Researcher: The target is a DUF6318 domain-containing protein from Nocardioides: MRPLRALAATAVALALMAGCSDDDPAPTEPSSTPTESRPPTASPTPETPEEPALPDAARKATKAGARAFISYYWDLINYAQVTGDVKALKRVSGPTCEGCRRATKAVENLYSDGGHAEGGEYALTIEKVKRLTASGSPPGAEAFIRVRNAEQRIIRGSDVETSAPKTSRFVTYLIWVDGAWRTDILEPR

The starting design is a 63-residue minibinder: MKKKSKSTQILEAFRKATPEEQREIAKAWLKYQFPDAKNPSESDVKEVLNLLRVFAQSMSDDD

In silico complex, binder last:
């Protein structure tokens, strides 16, 4: 008997290559060798950002807690984009969340190829949150969100690709399990 | 005219389904998520059933 978790990782990578959403990276890749090895002038090197902390509000199974958790989830996406560290994002993602896997795989693929991203920060707007409660069930939440990512540069060695800002809309479903929120659906709408 | 997401369509069907149909929807959801897997385990099916029951609450007739 094979654990489904091991097989899921293989299937998701192909979906990202298909470009099913509007988040196309720019196809034009300069082949030039950059001569800009000049270091930035005395600007402090940005310190490695710290992993976002779970906000206190998100420790409650309430509508406000769900809103706080969704903000935290996208803070983790922004953190993962600039660090390559997807561990916290994975911890808060349900095992059957395909959208969560696509987000973590995109970061993993970028960093495993020796690349990184600059810019591209997501700004979140939560349009609607509906708490899901029923007797005998754990609490859940449905939310409609809009995210706008800033202009992004994807850097692989000397190759730099620039992507324009983009607005994307998602529906997301959360469940309260073992005393914490978890994202189990994240899907384009 | 908005296109409903795949999950919205599945949750609408799940809400209206009989318990036996709900098990089949959960199995199909798992096969869709993991197309290279053979049959999903009974524990995976149970977990998905619980999730879909919670999430299908969002599919009220108030739409």

Where do they meet?

Modeller: The binder's three helices cover target strands bearing Leu132, Tyr173, Ile175, Arg182, Ile185 and Glu187, and reach the target's loop and helix around Thr96 and Arg101. All structures and changes in binding here are computed, not measured. Each mutant is compared with the parent sequence, the best design so far.

Researcher: Binder loop residue Phe34 rests against target Thr96 and Arg101. If the binder carried F34N, would its binding get stronger?

Modeller: Yes, it is predicted to get stronger, and F34N joins the parent sequence. Asn34 only grazes Arg101, but binder Gln33 gains contact with Thr96, and binder Val54 with target Leu132 and Ser137. Removing the bulky ring may let the binder settle closer.

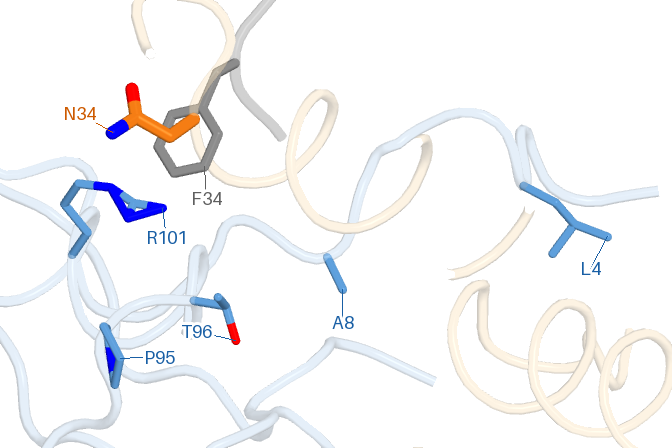
F34N near target Pro95, Thr96 and Arg101, with the old side chain gray, the new one orange and target residues blue. In every panel, a dashed line is a polar contact in that particular model; only those that persist from model to model count as bonds in the text.

Researcher: Leu51, in the binder's third helix, touches target Ile175. Does the L51P mutant gain or lose affinity?

Modeller: It loses predicted affinity, so leucine stays. Proline still touches Ile175, but binder Val54 and Ser58 lose packing further along. Proline lacks a backbone NH and probably distorts the helix.

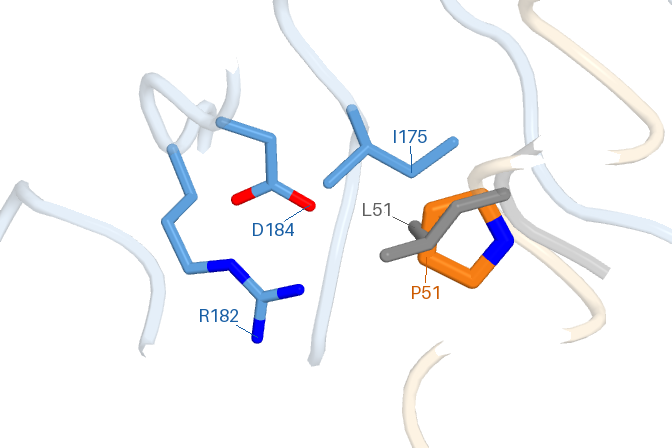
L51P beside target Ile175, Arg182 and Asp184.

Researcher: On the same helix, Ser58 contacts target Leu132, Glu142 and Tyr173, hydrogen-bonding to Tyr173 and, through backbone, to target Lys130. How does S58T change affinity?

Modeller: It probably lowers it sharply, by the predictions, and is dropped. The mutant has no reliable placement on the target. Threonine keeps a hydroxyl, so its extra methyl may be crowding a tight spot.

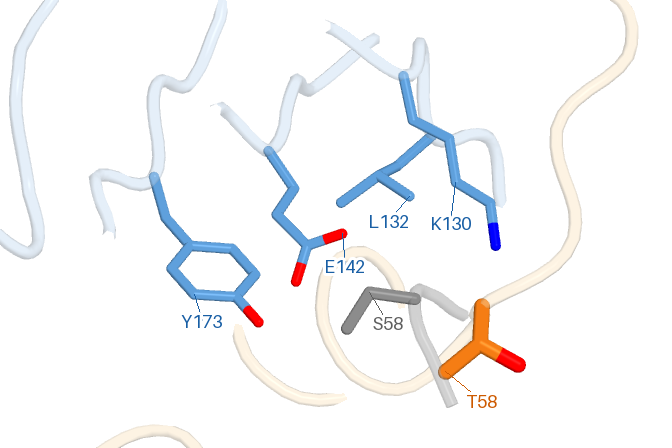
S58T laid onto the parent's pose, with target Lys130, Leu132, Glu142 and Tyr173.

Researcher: Glu47, also in the third helix, forms a salt bridge with target Arg182. What does E47N do to the strength of the complex?

Modeller: It greatly weakens the modelled complex, so glutamate stays. Asn47 makes no lasting target contact, presumably because a shorter, neutral side chain cannot replace the charge pair.

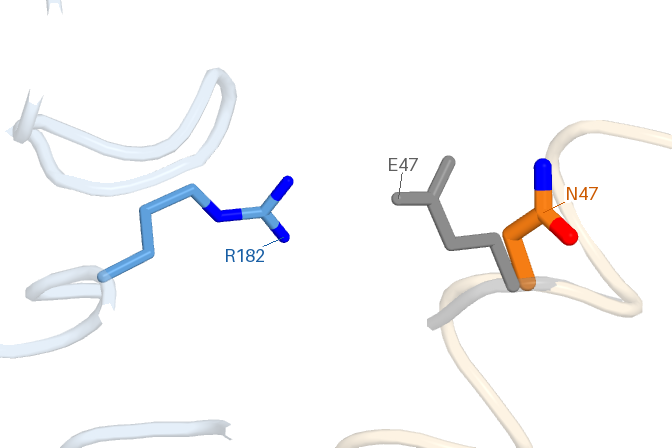
E47N beside target Arg182.

Researcher: Gln33, in the binder's second helix, touches target Thr96 and makes backbone-mediated hydrogen bonds with target Glu98 and Arg101. Would Q33N be a step backward?

Modeller: No, it is a large predicted step forward, and enters the parent sequence. Asn33 keeps those contacts and adds packing and another hydrogen bond to Arg101, while binder Asn34 bonds to the backbone of target Pro95. Some packing elsewhere is exchanged, but the shorter amide seems to fit this polar patch more closely.

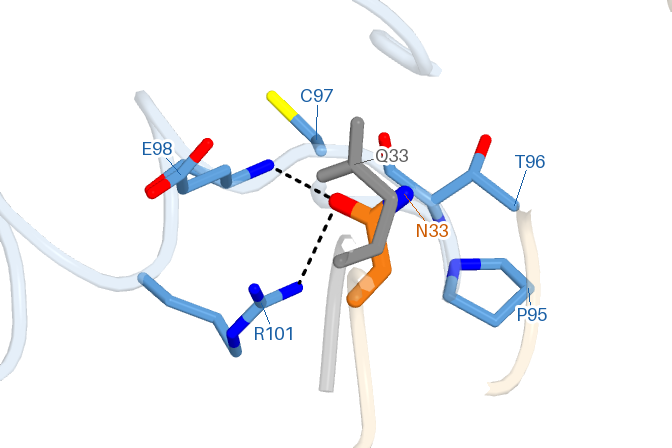
Q33N among target Pro95, Thr96, Glu98 and Arg101.

Researcher: The binder's terminal Asp63 just brushes target Lys130. With D63Y, would binding get stronger?

Modeller: No, predicted binding stays about the same, and the substitution is not kept. Tyr63 finds no steady partner, suggesting that this tip contributes little.

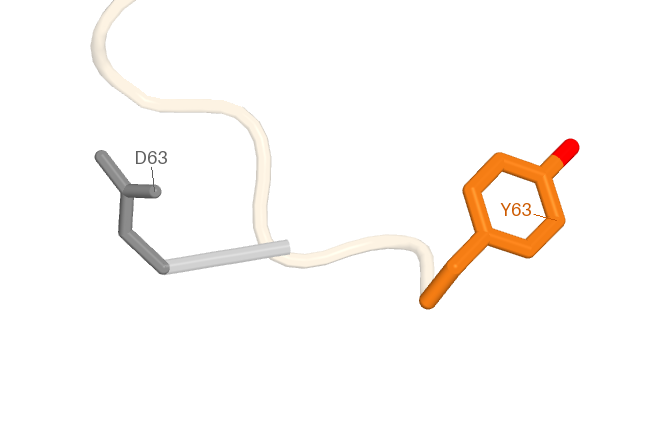
D63Y with the old binder laid onto the new pose and no target residue near enough to draw.

Researcher: Trp29, in the binder's second helix, leans on target Thr96. Does W29F gain or lose affinity?

Modeller: It loses computed affinity and is set aside. Phe29 keeps Thr96 and adds target Ile185, while binder Arg53 loses a hydrogen bond to target Ser137. The local contacts do not explain the decline.

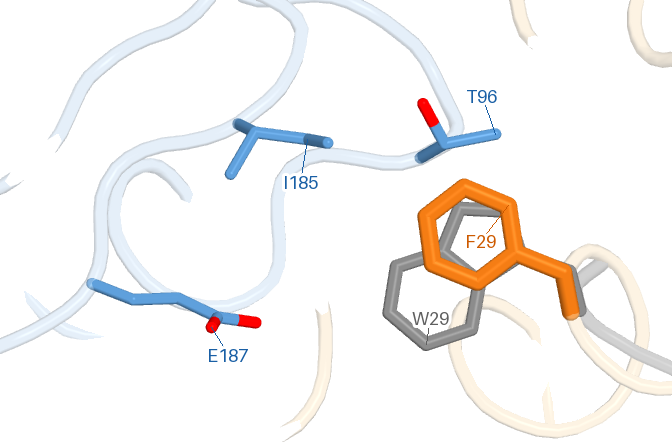
W29F near target Thr96, Ile185 and Glu187.

Researcher: Lys6, in the binder's first helix, scarcely reaches target Glu187. How does K6Y change affinity?

Modeller: It is expected to lower it, so lysine remains. Tyr6 is equally peripheral, and binder Asn33 loses its packing against target Arg101. Lysine's positive charge may attract Glu187 even without close contact.

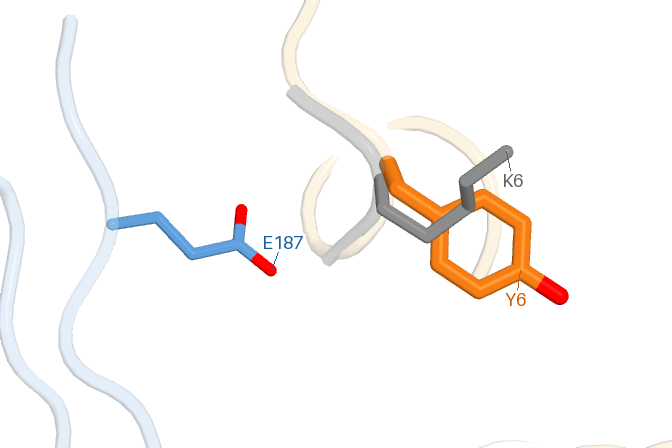
K6Y beside target Glu187.

Researcher: Back at binder Trp29, against target Thr96, what does W29H do to the strength of the complex?

Modeller: Nothing notable in the prediction, and tryptophan stays. His29 keeps the Thr96 contact. Histidine and tryptophan share a ring NH that phenylalanine lacks, so some polarity may matter more here than size.

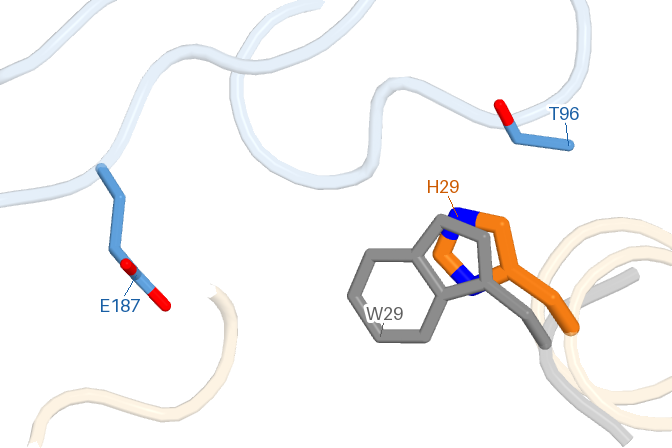
W29H near target Thr96 and Glu187.

Researcher: Leu11, in the binder's first helix, lies against target Tyr173. Would L11V be a step backward?

Modeller: Yes, predicted binding worsens greatly, and leucine is retained. Val11 has no steady target contact, and binder Arg53 loses its bond to target Ser137. Valine is probably too short to reach the tyrosine ring.

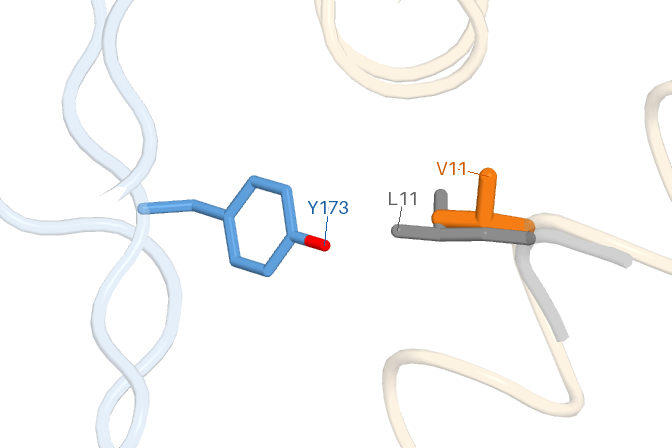
L11V beside target Tyr173.

Researcher: Binder Ser58 now sits against target Leu132 and Tyr173, hydrogen-bonding to the latter. If the binder carried S58M, would binding get stronger?

Modeller: No, it is predicted to weaken severely, so serine stays. No dependable bound arrangement emerges. Taken with threonine, this suggests there is little room for anything larger than serine.

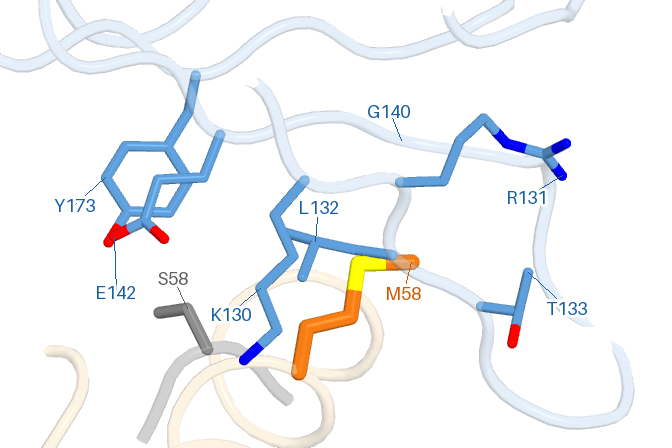
S58M laid onto the parent's pose, near target Lys130, Leu132, Glu142 and Tyr173.

Researcher: Phe55, in the binder's third helix, spans target Tyr173, Leu174, Ile175, Asp184 and Ile185. Does F55V gain or lose affinity against the parent sequence?

Modeller: It gains predicted affinity and is carried forward. Val55 touches only Tyr173, and the binder shifts. Its Trp29 reaches Ile185 and its Leu30 meets target Pro95 and Thr96, while its Leu11 leaves Tyr173 and its Tyr32 leaves target Glu98. The smaller side chain may permit a better overall fit despite touching less itself.

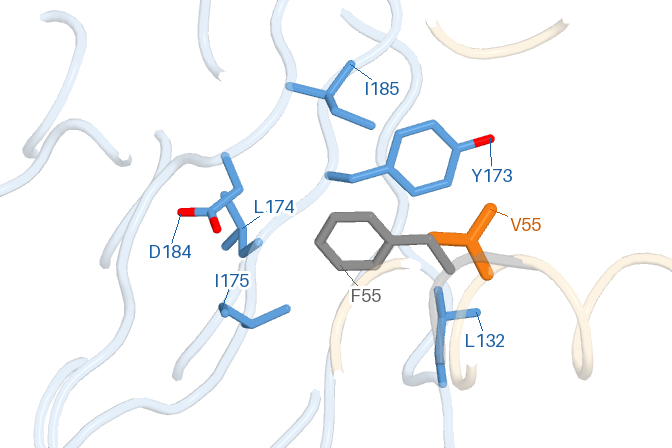
F55V among target Tyr173, Leu174, Ile175, Asp184 and Ile185.

Researcher: Binder Asn33 nestles against target Thr96 and Arg101, hydrogen-bonding to the arginine. How does N33F change affinity?

Modeller: It is expected to lower it greatly, so asparagine stays. Phe33 touches target Thr96 and Glu98 and keeps the backbone bond to Arg101, but loses the side-chain bond. Binder Ser7 also loses contacts. A nonpolar ring apparently cannot stand in for the amide.

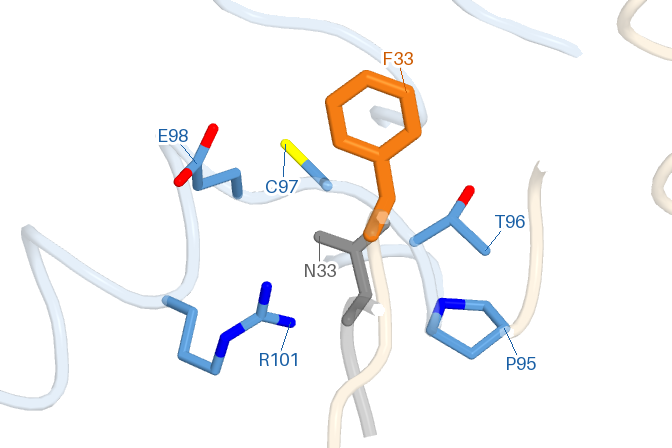
N33F among target Pro95, Thr96, Glu98 and Arg101.

Researcher: Ser7, in the binder's first helix, touches target Ile185 and hydrogen-bonds to target Glu187. What does S7K do to the complex?

Modeller: It weakens the modelled complex and is not kept. Lys7 forms a salt bridge with Glu187 but leaves Ile185, the binder shifts, and its Asn33 loses a hydrogen bond to target Arg101. The new charge pair seems not to repay that disruption.

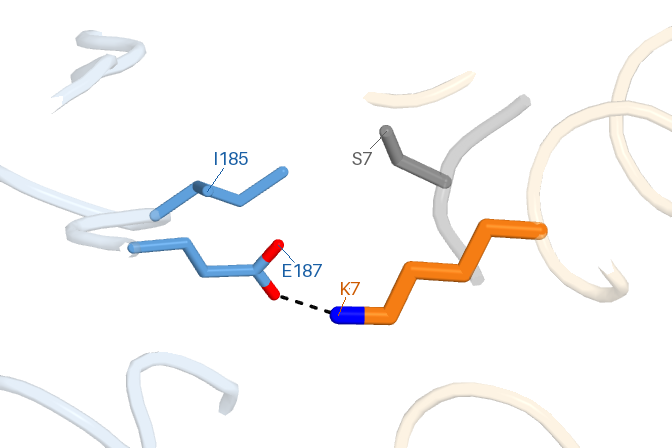
S7K beside target Ile185 and Glu187.

Researcher: Asn50, in the binder's third helix, lies against target loop residues Ser137 and Pro138, hydrogen-bonding to the serine. Would N50L be a step backward?

Modeller: Yes, computed binding becomes far worse, so asparagine remains. Leu50 touches both residues, but bonds to Ser137 only through backbone, and binder Ser7 and Leu30 lose contacts. This loop probably needs a polar side chain opposite it.

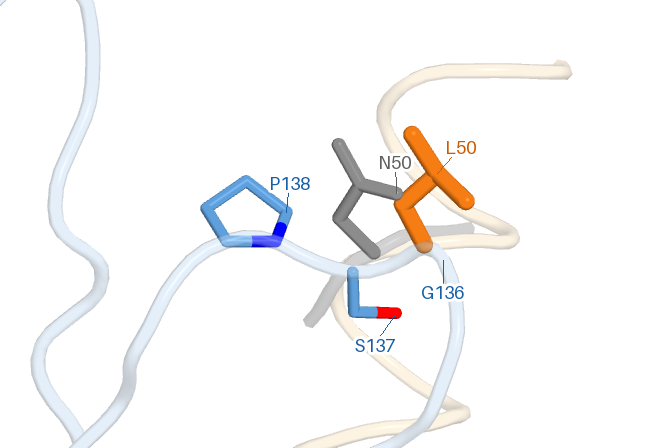
N50L beside target Gly136, Ser137 and Pro138.

Researcher: Binder Leu51 now contacts target Ile175, Asp184 and Ile185. Would binding get stronger with L51I?

Modeller: No, it is predicted to weaken greatly, and the substitution is dropped. The mutant cannot be placed with confidence. Isoleucine is the same size but branches nearer the backbone and, like proline, may suit this helical position less well than leucine.

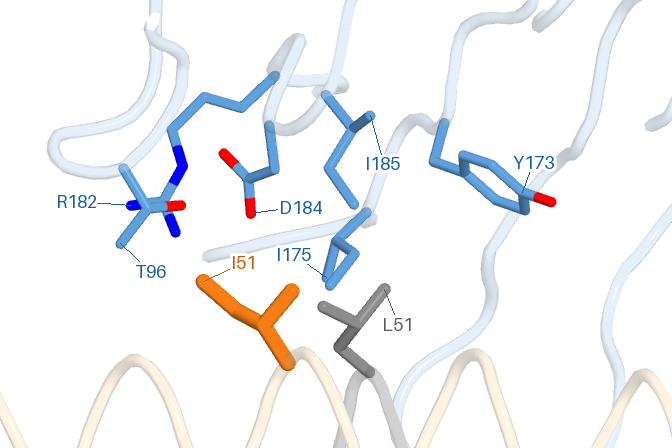
L51I among target Tyr173, Ile175, Asp184 and Ile185.

Researcher: Val54, one turn along that binder helix, touches target Leu132 and Thr133. Does V54K gain or lose affinity?

Modeller: It loses a great deal of predicted affinity, so valine stays. Its position on the target is uncertain, but a long, charged side chain plausibly fits poorly against nonpolar Leu132.

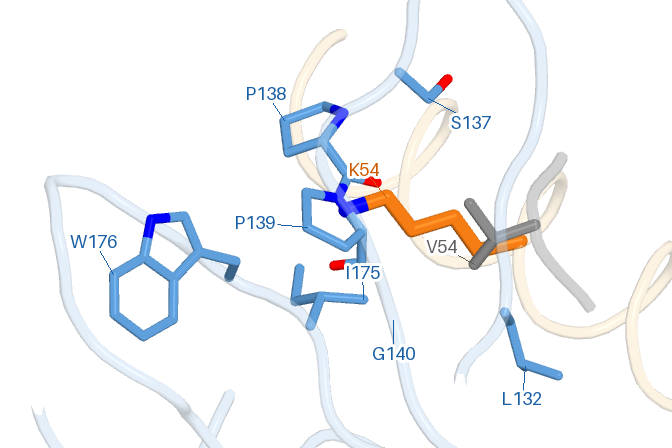
V54K laid onto the parent's pose, near target Leu132, Ser137, Pro138 and Ile175.

Researcher: Binder Ser7 still touches target Ile185 and bonds to target Glu187. How does S7W change affinity?

Modeller: It probably leaves predicted affinity unchanged, and serine is kept. Trp7 lies against target Tyr173, Ile185 and Glu187, so broader packing may offset serine's lost hydrogen bonds. Unlike lysine, it preserves the Ile185 contact.

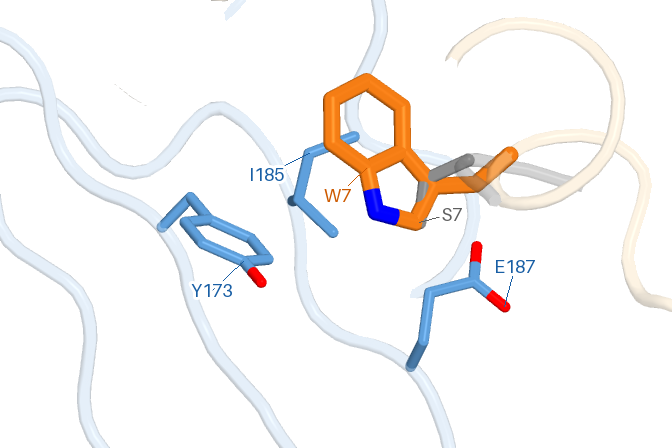
S7W beside target Tyr173, Ile185 and Glu187.

Researcher: Which design is best overall?

Modeller: The one carrying Q33N, F34N and F55V, which has a confidently modelled interface and is predicted to bind far better than the starting design: MKKKSKSTQILEAFRKATPEEQREIAKAWLKYNNPDAKNPSESDVKEVLNLLRVVAQSMSDDD

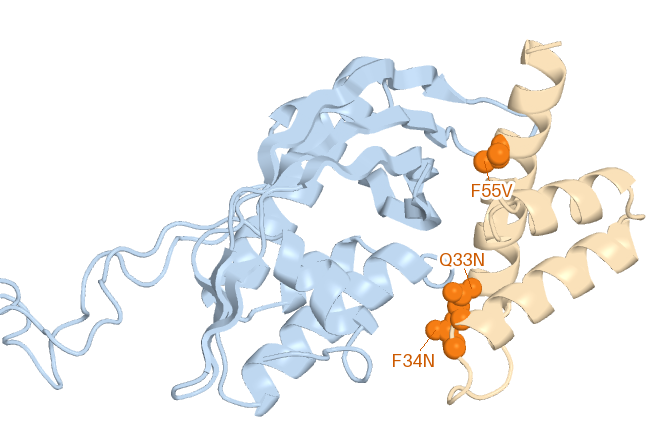
The final complex, with the target pale blue, the binder pale orange and side chains that differ from the start as orange spheres.

Researcher: What does this target want from a binder?

Modeller: Along the binder's third helix, the predictions favor nonpolar side chains of particular shapes: Leu51 on target Ile175 and Ile185, Val54 on target Leu132, and Val55 on target Tyr173, with a small serine at 58. Beside them they favor polar partners, namely binder Glu47 for target Arg182 and binder Asn50 for target Ser137. Short amides at binder positions 33 and 34 suit the target stretch from Pro95 to Arg101.

Elsewhere on the binder, they favor lysine at 6, serine or tryptophan at 7, and tryptophan or histidine at 29. Leucine is preferred to valine at 11, though that comparison precedes the shift that takes it off target Tyr173.

They argue against proline or isoleucine at binder position 51, extra bulk at 58, lysine at 7 or 54, removing the charge at 47, and nonpolar replacements at 33 or 50. Bigger side chains are not necessarily better here, since every retained substitution makes one smaller.